Questions and answers on a nanobody for a DUF1828 domain

How does a small binder hold a surface that is greasy in the middle and charged around the edge? Oily side chains must be buried without crowding, while charged and polar groups nearby still need suitable partners. The target here is the DUF1828 domain-containing protein from Companilactobacillus sp., and the binder is a nanobody, numbered sequentially along the chain shown. Structures and changes in binding alike are a computer model's predictions; none of them has been observed in an experiment.

Target sequence: MDNKEYFTFPFEVGPLNGVKLRSISDSGMTYISDEGKVVSKLVVSGISPTKIEECAAKFGVTFADQILSIKVNNSELKMGKDKILQTILILATSR

Starting nanobody: DVQLVESGGGLVQPGGSLRLSCAASESIFRGNSMAWYRQGPGEQRELVAVIFDNGFTIYADSVKGRFTISRDNAKNMVYLLMSNLRPEDTAVYYCNRLGGEPWGQGTQVTVSS

Predicted structure:
């Protein structure tokens, strides 16, 4: 698949200095993931994994194995990206 | 064709107030979370405030209690009401959808005595 499968958001908020998300498309579906990198920064900053799980669930974002991810139809890539970003931003500013 | 126009910046004294406005094209605005960003001299662009399409808002810690983001969905407008301004709020302010490109020209806010 295309090697341009990263979304980079070069903004500072809370403990974050930029957000980088990977996307992988397969069979009409796209999987978007922080690859655990945003989660790691949030946890180090003092945000509990329980809080991450609760917030992710609110937006339909999966939290498993210390990774935030969402799987969406290719036609809804923008919406999936927004949901995972919304989750990340709420967590980054919740302290 | 211009997609984002920020306005309302200016020179104010510490403790002053400004209201920034953003006119966005429908394609940038409709159905999207909107945000204000700022970039100080020699700094990276930082997130200031977000307003979700359902009306929820998020603020950077440095501006909580002083800034208010709002939107007018009928007019495709986003606003930032800035109160009790401080010299460290000096920056070019940009609006956009969350995580979006391209960027407008921004509007300069300068807080100086």
């Amino acid at each position: 698949m295309d090697n341009k499968e990263y979304f980079t958001f070069p903004f500072e908020v809370g403990p974050l200095n930029g957000v980088k998300l990977r996307s992988i498309s397969d069979s009409g579906m796209t999987y978007i993931s922080d690859e655990g990198k945003v989660v790691s920064k949030l946890v180090v900053s003092g945000i509990s994994p329980t809080k991450i799980e609760e917030c992710a669930a609110k937006f339909g974002v999966t939290f498993a194995d210390q990774i935030l991810s969402i799987k969406v139809n290719n036609s809804e890539l923008k919406m999936g990206k927004d949901k995972i970003l919304q989750t990340i931003l709420i967590l980054a500013t919740s302290r | 064709d211009v997609q984002l126009v920020e306005s309302g910046g200016g020179l104010v004294q510490p403790g002053g107030s400004l209201r920034l406005s953003c006119a966005a094209s429908e394609s940038i605005f409709r159905g999207n979370s909107m945000a204000w960003y700022r970039q100080g001299p020699g700094e990276q662009r930082e997130l200031v405030a977000v307003i979700f399409d359902n009306g929820f808002t998020i603020y950077a810690d440095s501006v909580k209690g002083r800034f208010t983001i709002s939107r007018d969905n009928a007019k495709n407008m986003v606003y930032l009401l800035m109160s009790n301004l401080r010299p460290e709020d000096t920056a070019v302010y940009y609006c956009n959808r969350l995580g979006g490109e391209p960027w407008g020209q921004g509007t300069q806010v300068t807080v100086s005595s």

On the target, F9, F11, V13, L85, L89 and I90 supply much of the greasy surface, with F59 and T93 near it. K78, D82, E12 and Q86 add charge and polarity. In the starting model, binder residues L47, F52, I58 and L98 pack against this surface, and S33 hydrogen-bonds to target Q86. Two pairings look awkward: binder E46 lies near target E12, and binder R97 near target K78, like charge facing like. The starting nanobody is the first running best.

Mutant 1. Q: Binder F52, in CDR2, packs against target F59, Q86 and I90. What does the mutation F to I at position 52 do? A: It is expected to give a weaker binder, so the running best stays as it is. The model finds no placement it trusts, so new contacts cannot be read. Isoleucine is still greasy but has no aromatic ring, and the loss of that flat surface may matter.

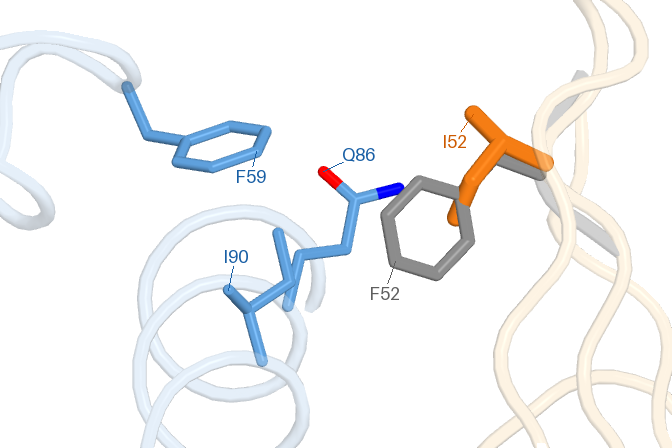
F to I at position 52, with the old side chain in gray, the new one in orange and target residues F59, Q86 and I90 in blue; the mutant is laid onto the earlier pose. In every panel, a dashed line is a polar contact in that particular model; the text goes by what most predictions agree on, which may be fewer bonds.

Mutant 2. Q: Binder I58, also in CDR2, packs against target L89, I90 and T93. What follows from I to D at position 58? A: Affinity is expected to fall, and the mutation is not kept. The pose is too uncertain to give contacts. A likely reason is that aspartate brings a negative charge to a mostly greasy patch.

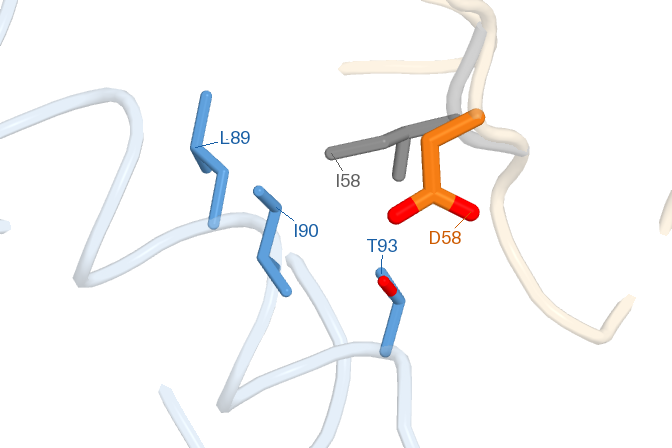
I to D at position 58, laid onto the earlier pose, with target residues L89, I90 and T93.

Mutant 3. Q: Three mutations come together: N to D at position 32, F to T at position 52 and Y to H at position 59. In the running best, N32 lies at the edge of target K78 and D82, F52 packs on F59, Q86 and I90, and Y59 just reaches T93. How does the trio fare? A: It is expected to be a weaker binder, and the running best is unchanged. No reliable pose emerges. Threonine gives up F52's large greasy surface, a plausible cost, but this mutant cannot divide the blame among the three.

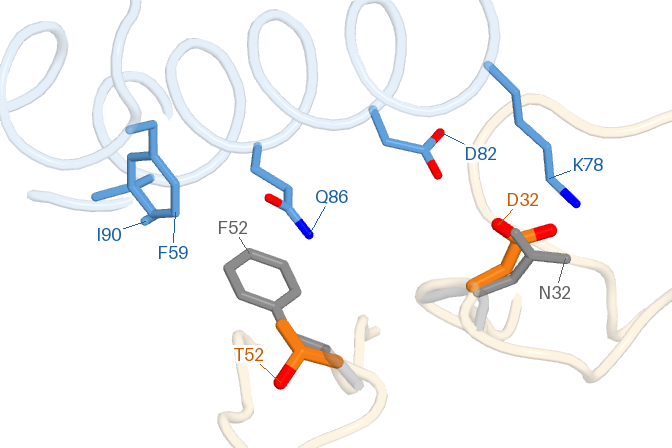
N to D at position 32 and F to T at position 52, laid onto the earlier pose, with target residues F59, K78, D82, Q86 and I90.

Mutant 4. Q: What if F to T at position 52 is made alone, again replacing the ring that packs on target F59, Q86 and I90? A: This single mutation is also expected to reduce affinity, and it is dropped. The model again offers no dependable contacts. Threonine is smaller and more polar than phenylalanine, so it probably fills the greasy contact poorly.

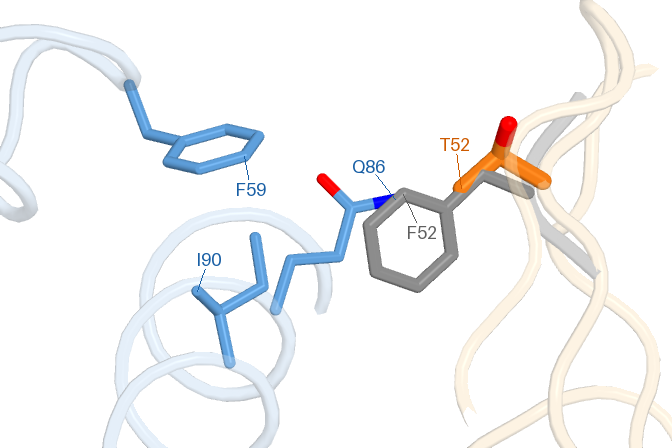
F to T at position 52 alone, laid onto the earlier pose, with target residues F59, Q86 and I90.

Mutant 5. Q: Leucine is greasy and fairly large. Can F to L at position 52 stand in for the ring against target F59, Q86 and I90? A: The prediction is a weaker binder, and F52 stays. The pose is not trustworthy enough to show what leucine touches. As with isoleucine, the missing aromatic surface is the simplest suspect.

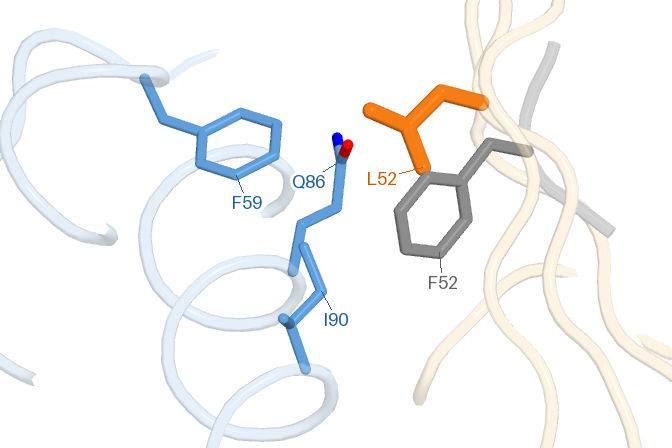
F to L at position 52, with target residues F59, Q86 and I90.

Mutant 6. Q: Now S to G at position 33, F to Y at position 52 and G to R at position 99 are combined. S33 hydrogen-bonds to target Q86, F52 packs on F59, Q86 and I90, and G99, in CDR3, lies at the fringe of F9 and K81. What is the result? A: The combination is expected to reduce affinity, leaving the running best in place. Its contacts cannot be assigned with confidence. Glycine has no side chain with which to keep S33's hydrogen bond, which may contribute, but the three effects are not separated.

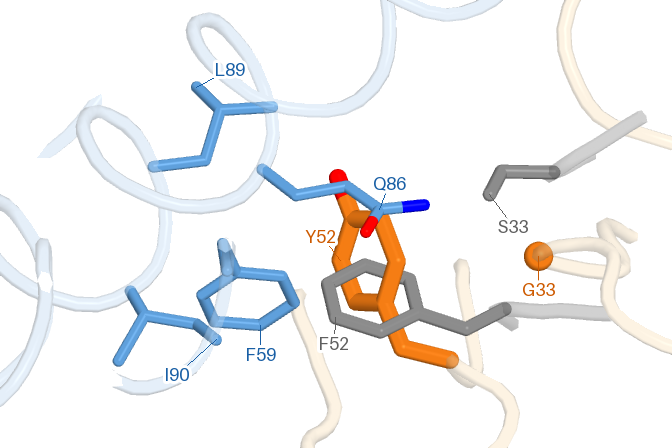
S to G at position 33 and F to Y at position 52, with target residues F59, Q86, L89 and I90.

Mutant 7. Q: S to D at position 27, F to N at position 56 and Y to W at position 59 are made together. S27 only grazes target K78, F56 has no lasting contact, and Y59 sits at the margin of T93. Does the set matter? A: Affinity is expected to stay about level, so the running best is retained. D27 and N56 make no steady contact, W59 still only skims T93, and I58 loses its packing on I90. The changed residues had little hold on the target to begin with, which may be why so little changes.

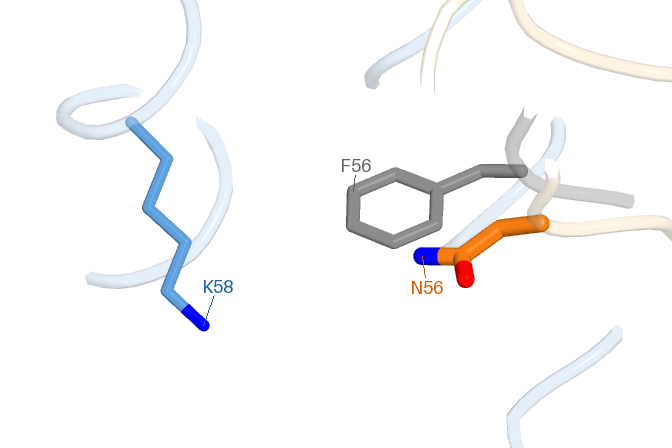
F to N at position 56, with target residue K58.

Mutant 8. Q: This mutant carries S to G at position 27, N to R at position 32 and V to W at position 50. The old residues have only marginal contacts: S27 with target K78, N32 with K78 and D82, and V50 with L89. What happens? A: It is expected to be a weaker binder and is set aside. No new contact can be named with confidence. R32 would bring positive charge near K78, and W50 would add much bulk; either could hurt, but the test does not isolate them.

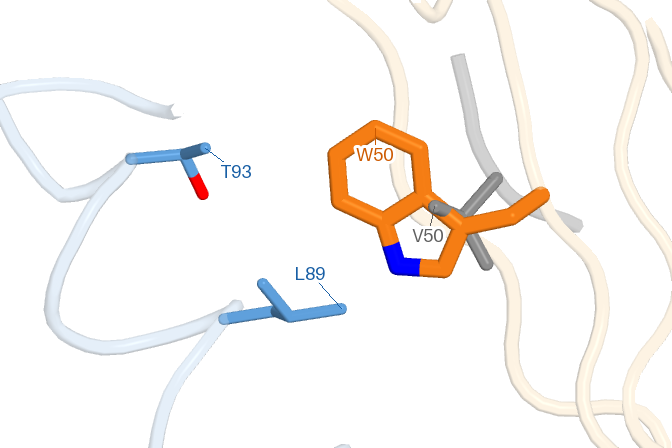
V to W at position 50, with target residues L89 and T93.

Mutant 9. Q: How does F to N at position 52 do, given that F52 packs on target F59, Q86 and I90? A: Reduced affinity is the prediction, and phenylalanine remains. The pose is unresolved. Asparagine is small and polar, so it likely cannot replace the ring's greasy contact.

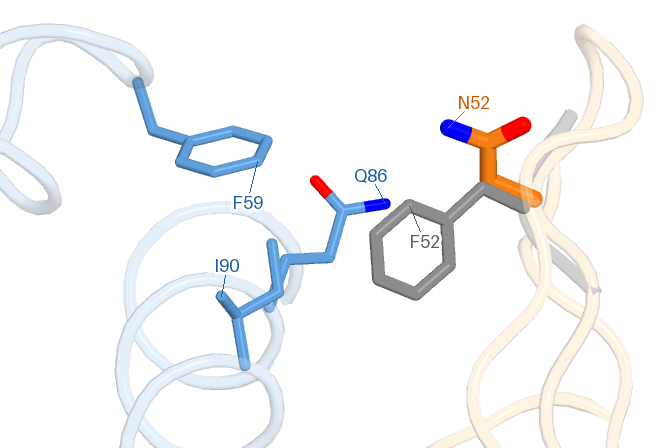
F to N at position 52, laid onto the earlier pose, with target residues F59, Q86 and I90.

Mutant 10. Q: S to N at position 33, D to S at position 53 and T to I at position 57 are combined. S33 hydrogen-bonds to target Q86, while D53 and T57 have no steady contact. What does the trio do? A: It is expected to be a much stronger binder, and all three mutations are carried forward. The pose shifts. N33 now hydrogen-bonds to K78 and D82, and S53 to K78, while I57 still touches nothing steadily. F52 gains D82 and F56 gains F59 and Q86, though F52 loses I90 and I58 loses T93. R97 also moves out of its like-charge pairing with K78. Better-matched polar contacts may explain the gain, but no single mutation can claim it.

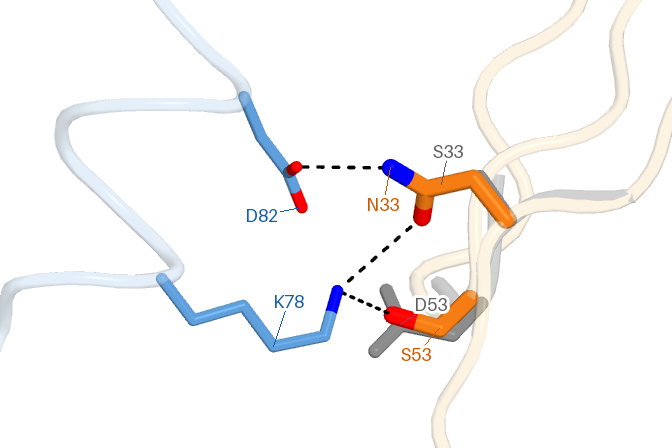
S to N at position 33 and D to S at position 53, with the old binder laid onto the new pose and target residues K78 and D82.

Mutant 11. Q: Binder G31, in CDR1, lies at the edge of target K78. What does G to Y at position 31 bring to the running best? A: It is expected to enhance affinity, and Y31 is kept. The binder's backbone at this position now hydrogen-bonds to K78. That bond may help, but it is not made by the tyrosine side chain, whose own role the contacts leave open.

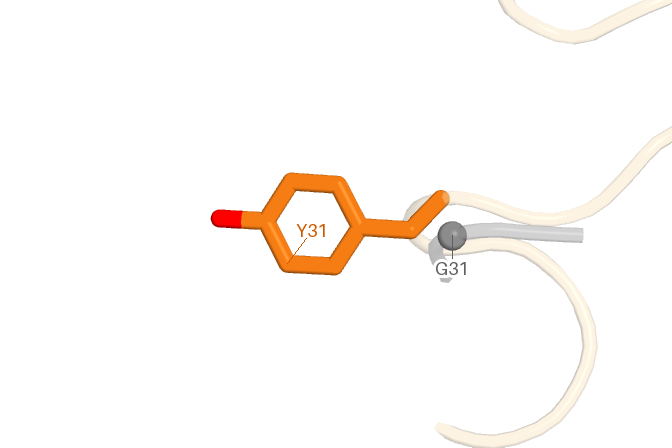
G to Y at position 31, where no target residue is close enough to be drawn.

Mutant 12. Q: I58 packs on target L89, I90 and T93. What does the much larger side chain of I to W at position 58 do? A: It is expected to be a weaker binder, so I58 stays. W58 packs on V13, L89 and T93, and its side chain hydrogen-bonds to the backbone of L89. F52 also gains L89, but L47 loses V13 and L89. The new bulk may be displacing packing that was already good.

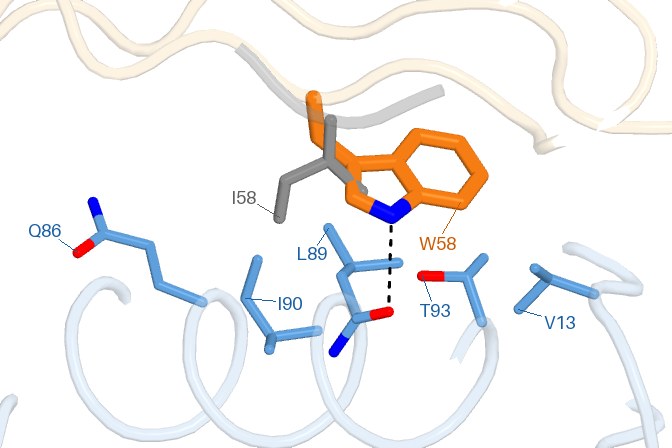
I to W at position 58, with target residues V13, Q86, L89, I90 and T93.

Mutant 13. Q: F to Y at position 52, Y to V at position 59 and L to R at position 98 arrive together. F52 now packs on target D82 and Q86, Y59 scarcely reaches T93, and L98 packs on F9 and F11. What is predicted? A: Affinity is expected to drop sharply, and none of the three is kept. The model reaches no reliable pose. R98 would place a charge beside two phenylalanines, a plausible burden, though the share of each mutation is unknown.

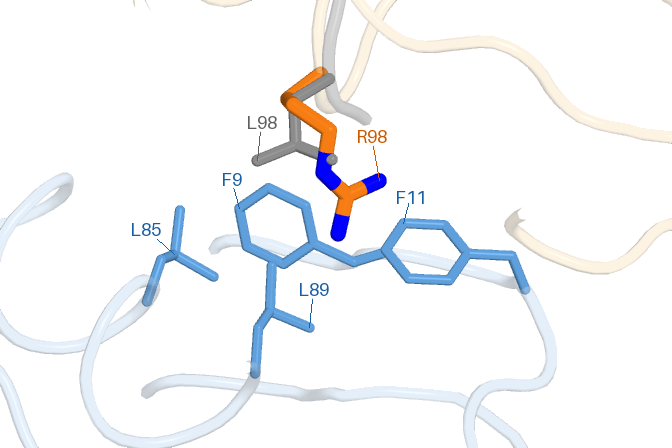
L to R at position 98, laid onto the earlier pose, with target residues F9, F11, L85 and L89.

Mutant 14. Q: L98, in CDR3, packs on target F9 and F11. Does L to F at position 98, a greasy but larger choice, suit the same place? A: It is expected to be a far weaker binder, and L98 remains. F98 packs on F9, F11, L85 and L89, which is more of the target than leucine reached. The contacts therefore do not explain the loss; strain from the larger ring is only a possibility.

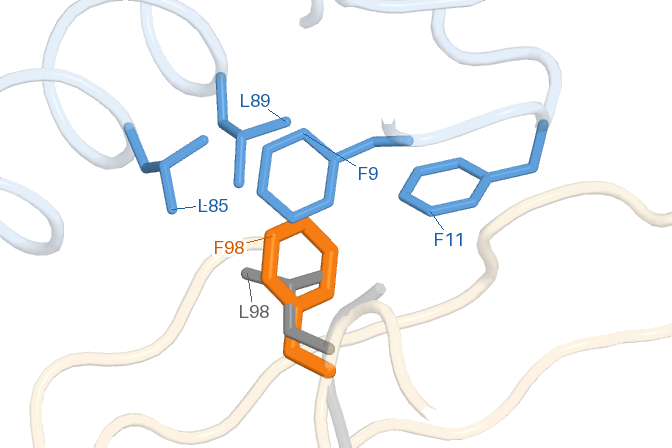
L to F at position 98, with target residues F9, F11, L85 and L89.

Mutant 15. Q: The pose has shifted since leucine was first tried at position 52, and F52 now packs on target D82 and Q86. How does F to L fare here? A: A much weaker binder is expected, and F52 is retained. No contacts can be assigned with confidence. The loss of aromatic surface remains a reasonable explanation in this setting too.

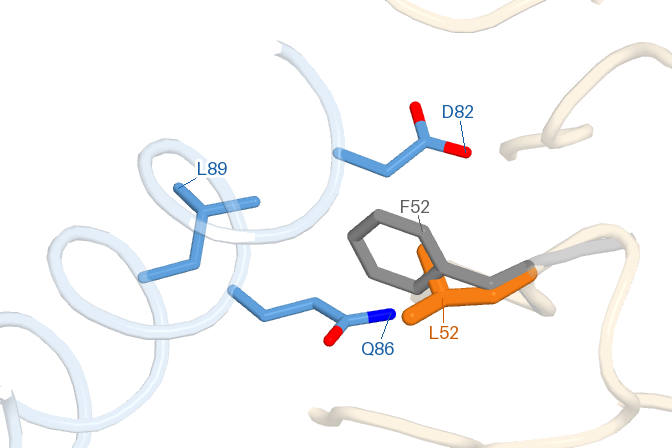
F to L at position 52, laid onto the earlier pose, with target residues D82, Q86 and L89.

Mutant 16. Q: F56, in CDR2, packs on target F59, Q86 and I90. What does F to L at position 56 do? A: It is expected to enhance affinity, and L56 joins the running best. L56 keeps F59 and Q86 but gives up I90, while neighboring F52 gains packing on L89. The smaller side chain may let F52 settle better.

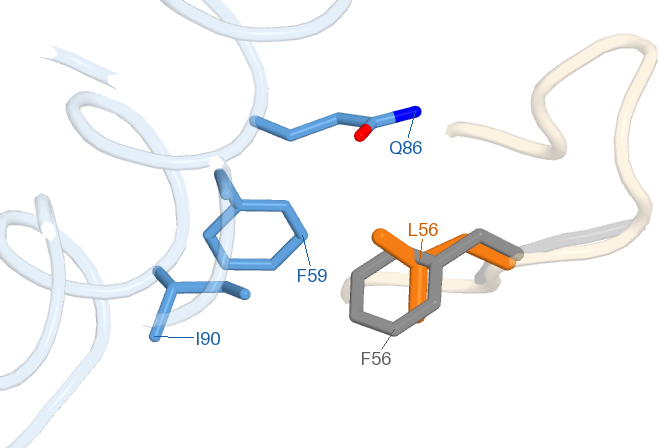
F to L at position 56, with target residues F59, Q86 and I90.

Mutant 17. Q: G99, in CDR3, lies at the fringe of target T8, F9 and F11. What does G to K at position 99 do? A: It is expected to reduce affinity, so glycine stays. K99 makes only slight contact with T8, F9 and P10. A long side chain where there was none may cost more room than these contacts repay.

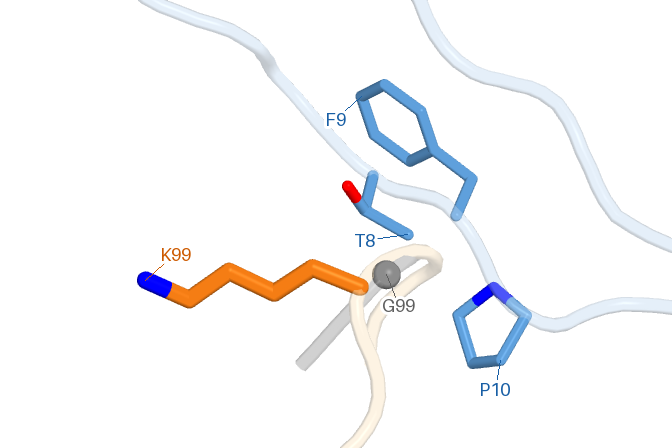
G to K at position 99, with target residues T8, F9 and P10.

Mutant 18. Q: R30, in CDR1, has no steady contact with the target. Does R to S at position 30 change anything? A: Predicted affinity is essentially unchanged, and R30 is retained. S30 has no steady contact either, which fits the flat result.

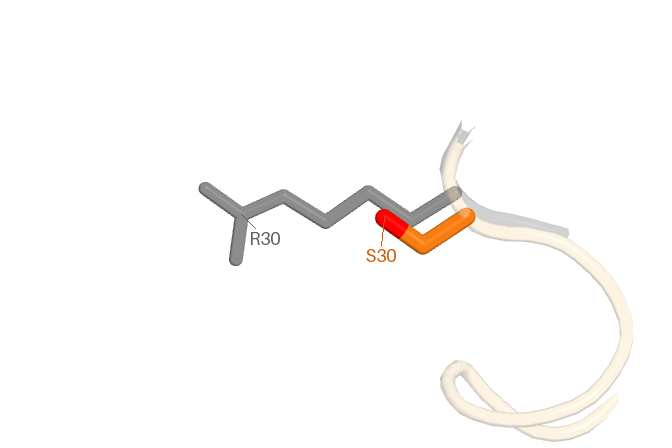
R to S at position 30, where no target residue is close enough to be drawn.

Mutant 19. Q: What does a greasy side chain do in place of G99, which just reaches target T8, F9 and F11? The mutation is G to L at position 99. A: It is expected to be a far weaker binder, and G99 stays. L99 packs on F7, F9 and L85, and framework residues Y37, Q44 and R45 gain contacts with F9, the backbone of P10 and F11. In exchange, L47 loses F11, and F52 loses D82 and L85. The added bulk may push those residues out of place.

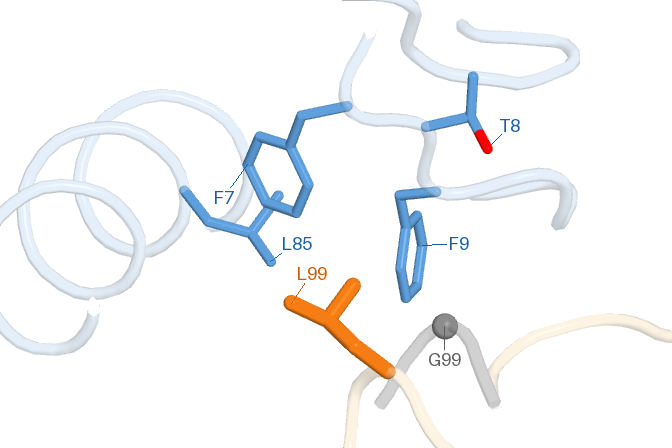
G to L at position 99, with target residues F7, T8, F9 and L85.

The overall best is the running best after F to L at position 56. It differs from the start by Y31, N33, S53, L56 and I57, and is expected to be a much stronger binder than the starting nanobody.

Final nanobody: DVQLVESGGGLVQPGGSLRLSCAASESIFRYNNMAWYRQGPGEQRELVAVIFSNGLIIYADSVKGRFTISRDNAKNMVYLLMSNLRPEDTAVYYCNRLGGEPWGQGTQVTVSS

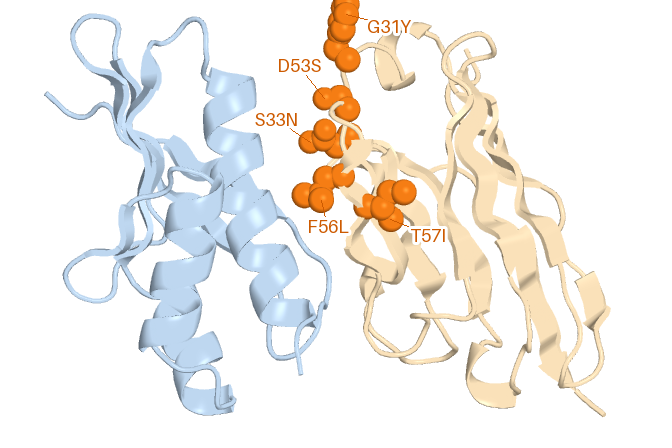
The whole final complex, with the target in pale blue, the binder in pale orange and the side chains that differ from the start as orange spheres.

What does this target want from a binder? The predictions favor a greasy core of well-fitted side chains with polar groups beside it. Position 52 carries much of that core, with F52 packing on target D82, L85, Q86 and L89. Isoleucine, leucine, threonine and asparagine are each predicted to be worse there on their own; tyrosine was tried only in losing combinations, so it remains unsettled. Position 58 favors isoleucine, against L89, I90 and T93, over charged aspartate or bulky tryptophan. Position 98 favors leucine, against F9 and F11, over phenylalanine; arginine appeared only in a losing combination. L47 completes the core against F11, V13 and L89.

Position 56 favors leucine over phenylalanine in the improved pose. Near target K78 and D82, small polar side chains look suitable: N33 hydrogen-bonds to D82 and S53 to K78 in the final model. Yet they arrived together with I57, so their separate worth is unknown. Y31 is favored over glycine, for reasons only partly clear.

Position 99 is best left as glycine, since both lysine and leucine are predicted to weaken binding. The broader advice is to avoid charge in the greasy core, to avoid bulk where the fit is already close, and not to assume that more contacts mean a better binder: F98 and L99 both gained contacts and were still predicted to be far worse.